Exposed β-strands pose a chemical problem: their backbone amides and carbonyls need hydrogen-bond partners, while the side chains around them mix oily surface with charge. A binder has to satisfy both at once. The site here combines such strands with neighboring helices and loops, and belongs to an AsnC/Lrp ligand-binding domain-containing transcription regulator from candidate division MSBL1.

The target sequence, possibly just one domain of that protein, is: MSTETSVRVDKDTYREVGLKEIFEKVAGMEEVKNLATVTGPYDIIAWLEADDIEEITGPLVDKIRAFKGVRQTLTNVVVRSRNYRIS

The starting design, a 92-residue minibinder, is: GKRIRVIARLYKYKSAKEAFKAFLEDLKKEEPEIYERIVKYRGKYRAIIAISRRPLPPGEGPPFVFDSNGNVIVVNIYSTDNIFYIELIINQ

The predicted pose of the binder on its target:
Amino acid sequence: MSTETSVRVDKDTYREVGLKEIFEKVAGMEEVKNLATVTGPYDIIAWLEADDIEEITGPLVDKIRAFKGVRQTLTNVVVRSRNYRIS
Amino acid sequence: GKRIRVIARLYKYKSAKEAFKAFLEDLKKEEPEIYERIVKYRGKYRAIIAISRRPLPPGEGPPFVFDSNGNVIVVNIYSTDNIFYIELIINQ
């Protein structure tokens, strides 16, 4: 009989195995320049670089979201340039 | 107040690519000057992607706004399933 088993699908042991697999898949991405497992509400923080904002905010996010076990992402892109002007 | 402005939209799409494209199209219509700042930037984009194995409530993530007294735009995309919350944080 199913009781608390479905609620425990996120047990530490299960998370530890899935976390390592996700970490290695993300580490394999060329655009990822640094990667860390962290404590807190998120499991992994990745630092990325790319030449096109649409690449980061679209295909790269979608690639990470497709890795098994990834349920949520938060993407922060900083746009800064001394030569950037507002007309 | 004119240090920080926030523009935020909620999208339902199957992919981040579709959601961000829709956001840029809305931005081009509604805030063309800000749109131009984003698409005309020259240089590498730097990003942080925080990843979770479980859904989190909105606002449950690492903080990320860095004030440099320059023209800074931060694009924040919170994505769970087919729902994308996209916001721009503009430091003037």

All structures here are computed, and the outcomes come from predictions of the interface rather than measured affinities.

The binder's second strand (Tyr45 to Ser52) and third strand (around Ile73 to Thr80) form backbone hydrogen bonds with the target's strands. Its first helix lies against the target helix running from Ile53 to Arg65. Each trial mutates the baseline, meaning the best design so far, and is judged against it.

The F20Y+D81P variant is predicted to lose affinity for the target. Binder Phe20, in the first helix, rests on target Ile53, Glu54 and Thr57. Tyrosine adds a hydroxyl and gives up Ile53, which also loses touch with binder Ile38. In a binder loop, Pro81 keeps the backbone hydrogen bond that Asp81 makes to target Arg65. Poorer packing or proline's rigidity could be responsible, and this pair cannot separate them.

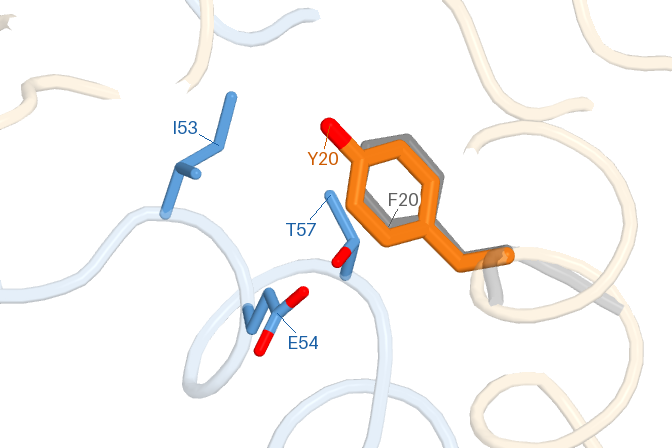
F20Y beside target Ile53, Glu54 and Thr57, with the old side chain gray, the new one orange and the target's residues blue. The close-ups each come from a single predicted structure, whose polar contacts are dashed; the text follows the consensus of the predictions, so the two can differ.

The predicted outcome of R53W+T80R for engagement of the target is a loss. Binder Arg53, in the loop after the second strand, lies against target Leu19 and Ile22 and forms a salt bridge with Asp43. Tryptophan reaches target Gly18 and Gly69 as well, but cannot pair charges, although binder Arg54 picks up a bridge to Asp43. On the third strand, Arg80 merely touches target Gln72, where Thr80 makes a hydrogen bond. Either mutation could be costly.

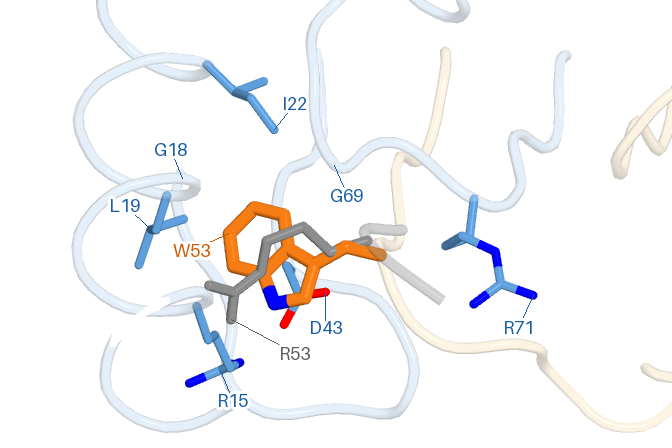
R53W among target Arg15, Gly18, Leu19, Ile22, Asp43 and Gly69.

F20H leaves the binder's modelled hold on the target much looser. Histidine gains a hydrogen bond to target Thr57 but loses Ile53, and binder Lys17 comes away from target Gly58. A smaller, more polar ring probably covers this patch of helix poorly, and the new hydrogen bond does not appear to compensate.

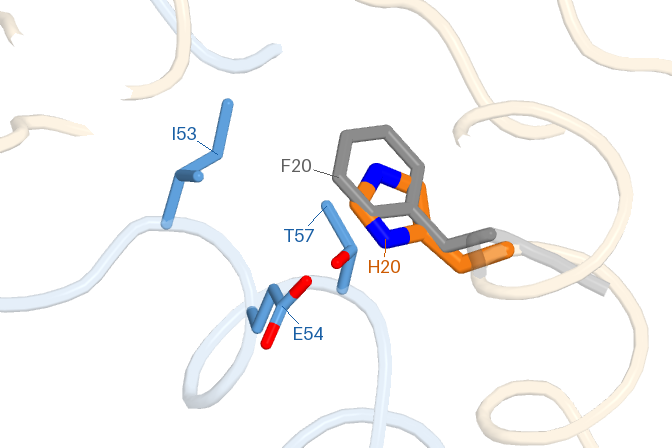
F20H against target Ile53, Glu54 and Thr57.

The R54D variant is expected to keep roughly the affinity of the baseline. Binder Arg54 sits in a loop near target Arg15, and aspartate turns that like-charge encounter into a salt bridge. This looks attractive on paper, but water may screen both the repulsion and the attraction. The mutation is not kept.

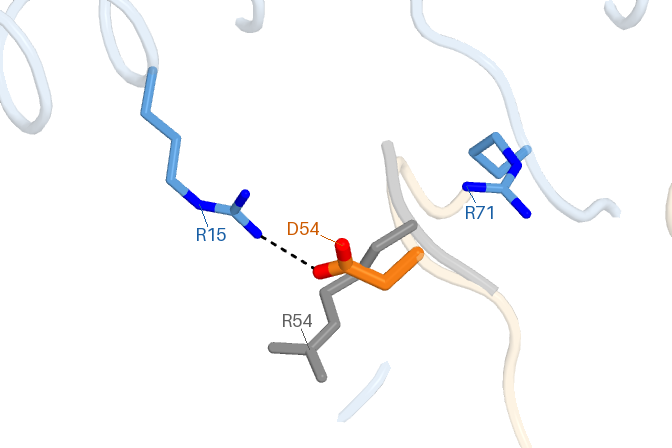
R54D near target Arg15 and Arg71.

For E60Q, the computed outcome is essentially no change in engagement. Binder Glu60, in a loop, only grazes target Pro41 and Tyr42, and glutamine does the same. With no close partner, its charge seems to matter little.

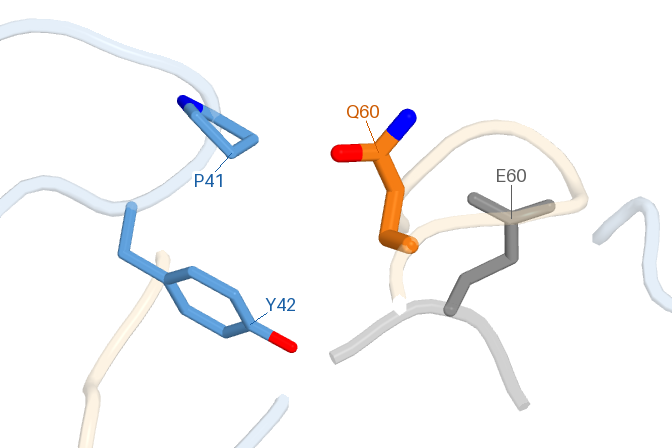
E60Q beside target Pro41 and Tyr42.

P55S leaves the predicted hold about as it is in the baseline. The ring of binder Pro55 leans on target Arg71, whereas serine only brushes Arg71 and Gln72. This loop contact appears dispensable, though removing it brings no benefit, and proline stays.

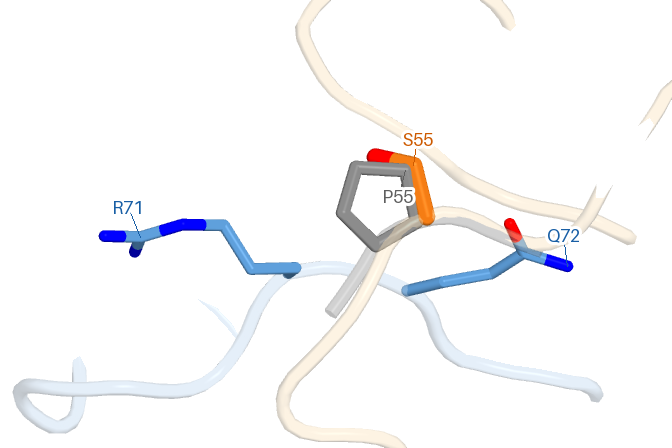
P55S next to target Arg71 and Gln72.

The Y41L+F84E variant is predicted to bind more weakly. Binder Tyr41, in a loop, spans target Val79, Arg80 and Ser81, and the shorter leucine misses Ser81. Binder Phe84, on the fourth strand, lies against target Arg65. Glutamate might seem a natural partner for arginine, yet it finds no lasting contact. The hydrogen bond from binder Thr80 to target Gln72 also goes. Both mutations remove an aromatic ring, and their effects cannot be told apart.

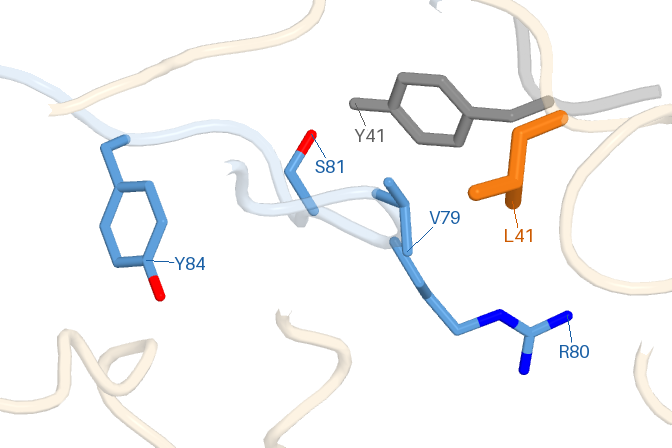
Y41L with target Val79, Arg80, Ser81 and Tyr84.

R42L+F64I results in a loss of computed engagement. Both positions lie in binder loops. Position 42 has no persistent target contact as either residue, while Phe64 meets target Asn76 and isoleucine does not. Losing that ring is a plausible cause, but contacts also lapse between binder Ile38 and target Ile53, and between binder Arg53 and target Leu19, so an indirect effect of either mutation is possible.

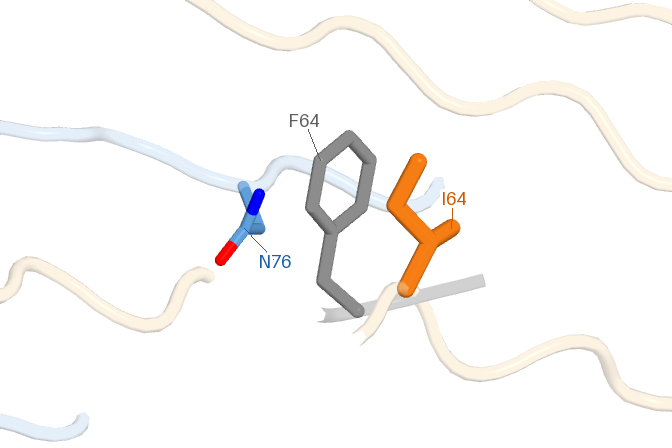
F64I near target Asn76.

S52D loosens the modelled hold considerably. Binder Ser52 ends the second strand, touching target Tyr42 and bonding through its backbone to Arg71 and Gln72. Aspartate preserves these contacts but puts a negative charge close to target Asp43, and binder Thr80 loses its hydrogen bond to Gln72. Repulsion in close quarters probably explains much of the drop.

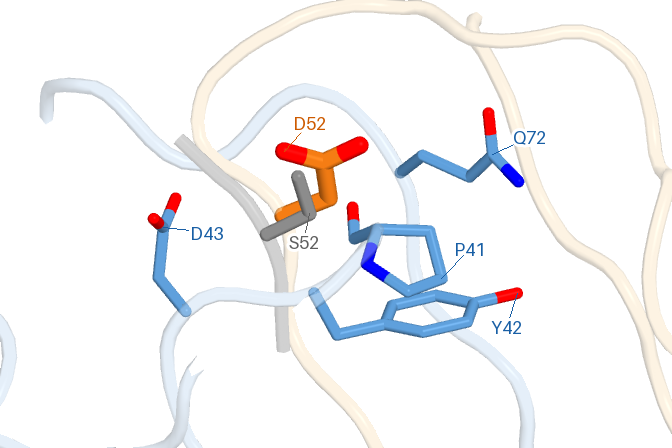
S52D among target Pro41, Tyr42, Asp43 and Gln72.

The S79A variant is predicted to gain affinity. On the binder's third strand, position 79 keeps its backbone pairing with target Thr73, and alanine adds a contact with target Arg65. Arginine has a hydrocarbon stem as well as a charged tip, and a methyl group may suit it better than a hydroxyl that lacks a target partner. S79A is carried forward as the new baseline.

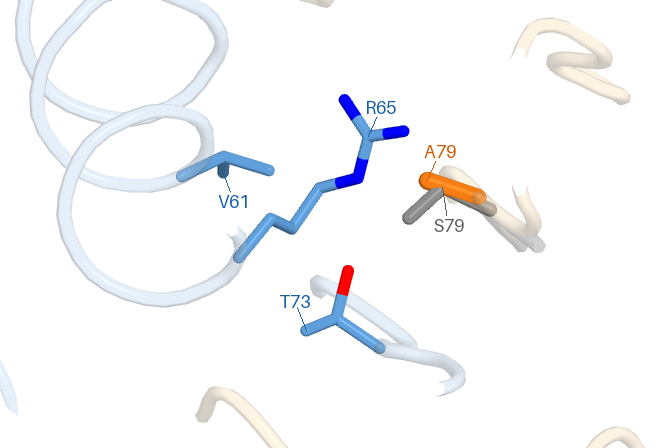
S79A beside target Val61, Arg65 and Thr73.

The predicted outcome of A16P+F20L is a large loss of engagement. Binder Ala16, in the first helix, touches target Val61 and makes a backbone hydrogen bond to Asp62. Proline, which has no amide hydrogen, loses both and sits against target Thr57 and Asp62 instead. Binder Lys17 loses its own bond to Asp62. Leu20 retains target Ile53 and Thr57 but not Glu54, which binder Leu24 also leaves. The helix seems to be seated less well, though neither mutation can be singled out.

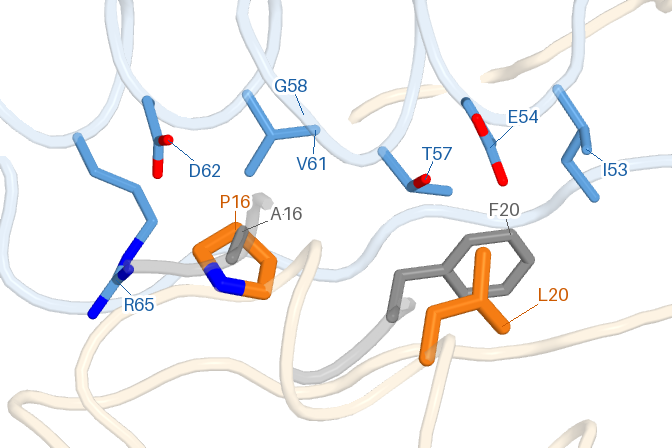
A16P+F20L along target Ile53, Glu54, Thr57, Gly58, Val61 and Asp62.

S52I leaves the computed hold looser than the baseline's. Isoleucine keeps serine's backbone bonds and its contact with target Tyr42, and adds packing against Gln72, so the contacts alone do not explain the result. Taken with S52D, it suggests a cramped position where extra bulk is unwelcome and a negative charge more so.

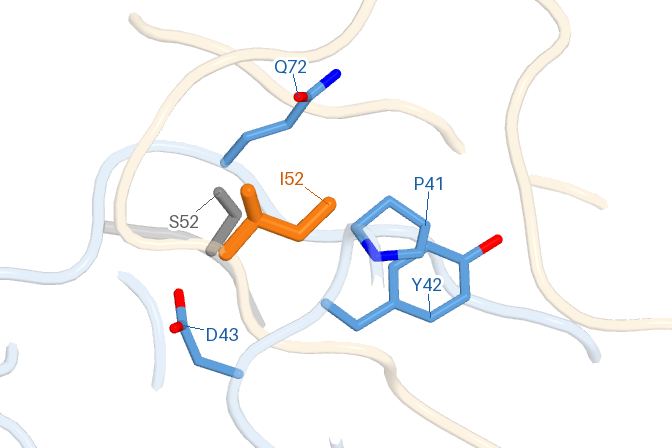
S52I among target Pro41, Tyr42, Asp43 and Gln72.

The R53W variant is expected to lose affinity. Tryptophan again spreads onto target Gly18 and Gly69, and the backbone bond to Asp43 survives. Gone are the salt bridge to Asp43 and a hydrogen bond to the backbone of target Arg15. Now that the mutation is isolated, we can infer that arginine's combination of a nonpolar stem and a charged tip suits this spot better than a broad ring.

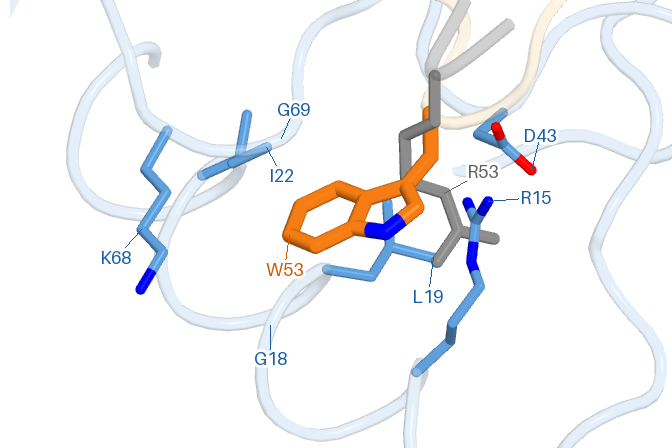
R53W with target Arg15, Gly18, Leu19, Ile22, Asp43 and Gly69.

F20Y+K44Q produces little change in predicted engagement. As before, binder Tyr20 and Ile38 both lose target Ile53. In the loop before the second strand, Gln44 still touches target Glu49 but forfeits the salt bridge of Lys44 to target Asp51. Neither loss seems decisive, unless the mutations offset each other. Tyrosine can therefore be tolerated at position 20, which casts some suspicion on D81P in the first trial, although the baseline has since changed. The pair is not kept.

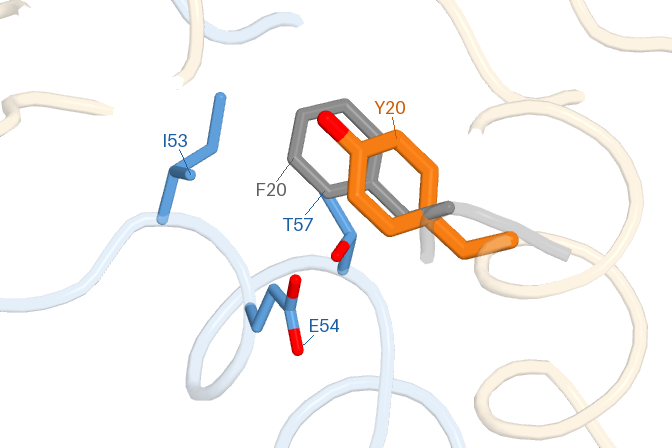
F20Y beside target Ile53, Glu54 and Thr57.

V75I+Y78W leaves the modelled hold tighter. Both mutations enlarge side chains on the binder's third strand. Ile75 keeps valine's backbone pairing with target Val77, and Trp78 rests on target Leu74 as tyrosine does. The new contact is elsewhere, between binder Tyr45 and target Ile56. Extra nonpolar bulk may settle the strands more snugly, but the contacts do not show which mutation helps. Both join S79A in the baseline.

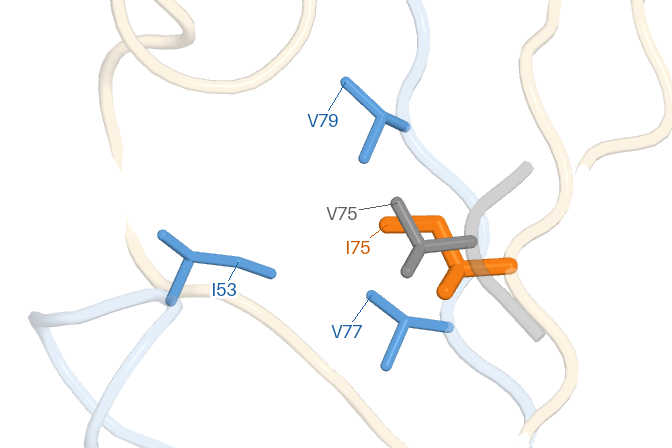
V75I near target Ile53, Val77 and Val79.

The I73R+F84S variant is predicted to lose a great deal of affinity. Binder Ile73, on the third strand, pairs through its backbone with target Val79, whereas arginine loses that pairing and hardly reaches the residue. Ser84 makes only glancing contact with target Arg65, and binder Thr80 trades target Gln72 for the backbone of Arg71. A frayed strand, a missing aromatic ring or both could account for the result.

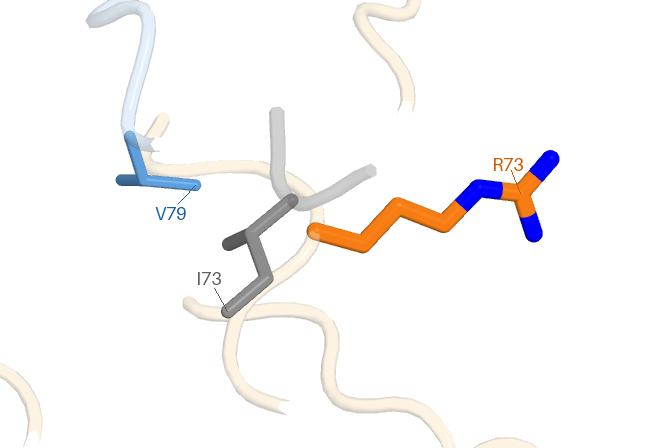
I73R beside target Val79.

The computed outcome of V65M is about the same engagement as the baseline. Binder Val65, in a loop, has no stable contact with the target, and the longer methionine only skims target Val78. So light a touch probably buries little surface, and valine stays.

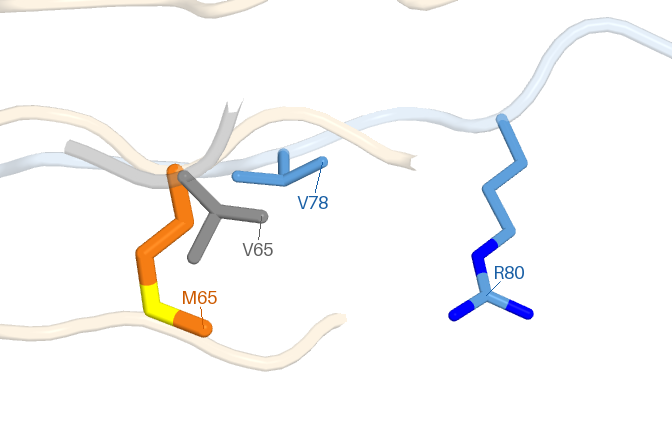
V65M near target Val78 and Arg80.

T80S leaves the predicted hold looser. Serine keeps the hydroxyl of binder Thr80, but bonds to the backbone of target Arg71 and merely packs against Gln72. Threonine's branching favors strand geometry and may aim its hydroxyl at Gln72, a bond that is also missing with arginine here. The baseline keeps threonine.

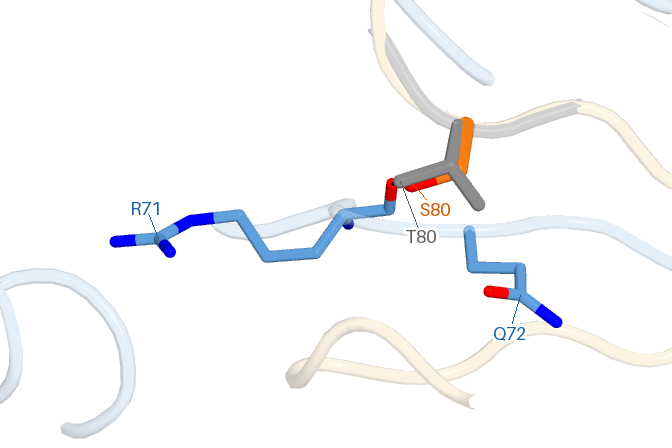
T80S beside target Arg71 and Gln72.

The best design overall is V75I+Y78W+S79A, which has a confidently predicted interface and is expected to bind better than the starting design.

Its sequence is: GKRIRVIARLYKYKSAKEAFKAFLEDLKKEEPEIYERIVKYRGKYRAIIAISRRPLPPGEGPPFVFDSNGNVIVINIWATDNIFYIELIINQ

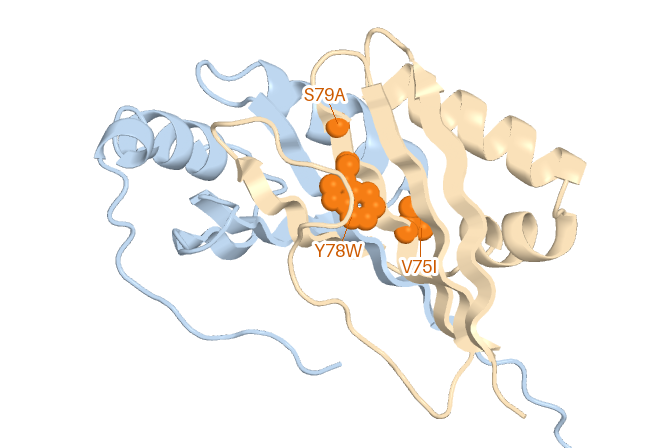
The whole final complex, with the target pale blue, the binder pale orange and the side chains that differ from the start as orange spheres.

For this target, the predictions favor a binder that keeps both interface strands paired. On the binder's second strand, Ile49 and Ile51 supply nonpolar packing around target Ile64, though neither was varied. On the third, the preferred arrangement has a small nonpolar Ala79 against target Arg65, Thr80 bonded to target Gln72, and the larger Ile75 and Trp78 as a pair. Binder position 52 favors a small neutral side chain, and position 53 an arginine that can reach target Asp43. Position 20 favors phenylalanine over the helix at target Ile53 to Thr57, with tyrosine tolerated in one setting.

The predictions argue against histidine at binder position 20, negative charge or bulk at 52, tryptophan at 53 and serine at 80. With less certainty, because these mutations came in pairs, they discourage proline at 16 or 81, arginine at 73, and removing the aromatic rings at 41, 64 and 84. The mutations tried at binder loop positions 54, 55, 60 and 65 make little predicted difference.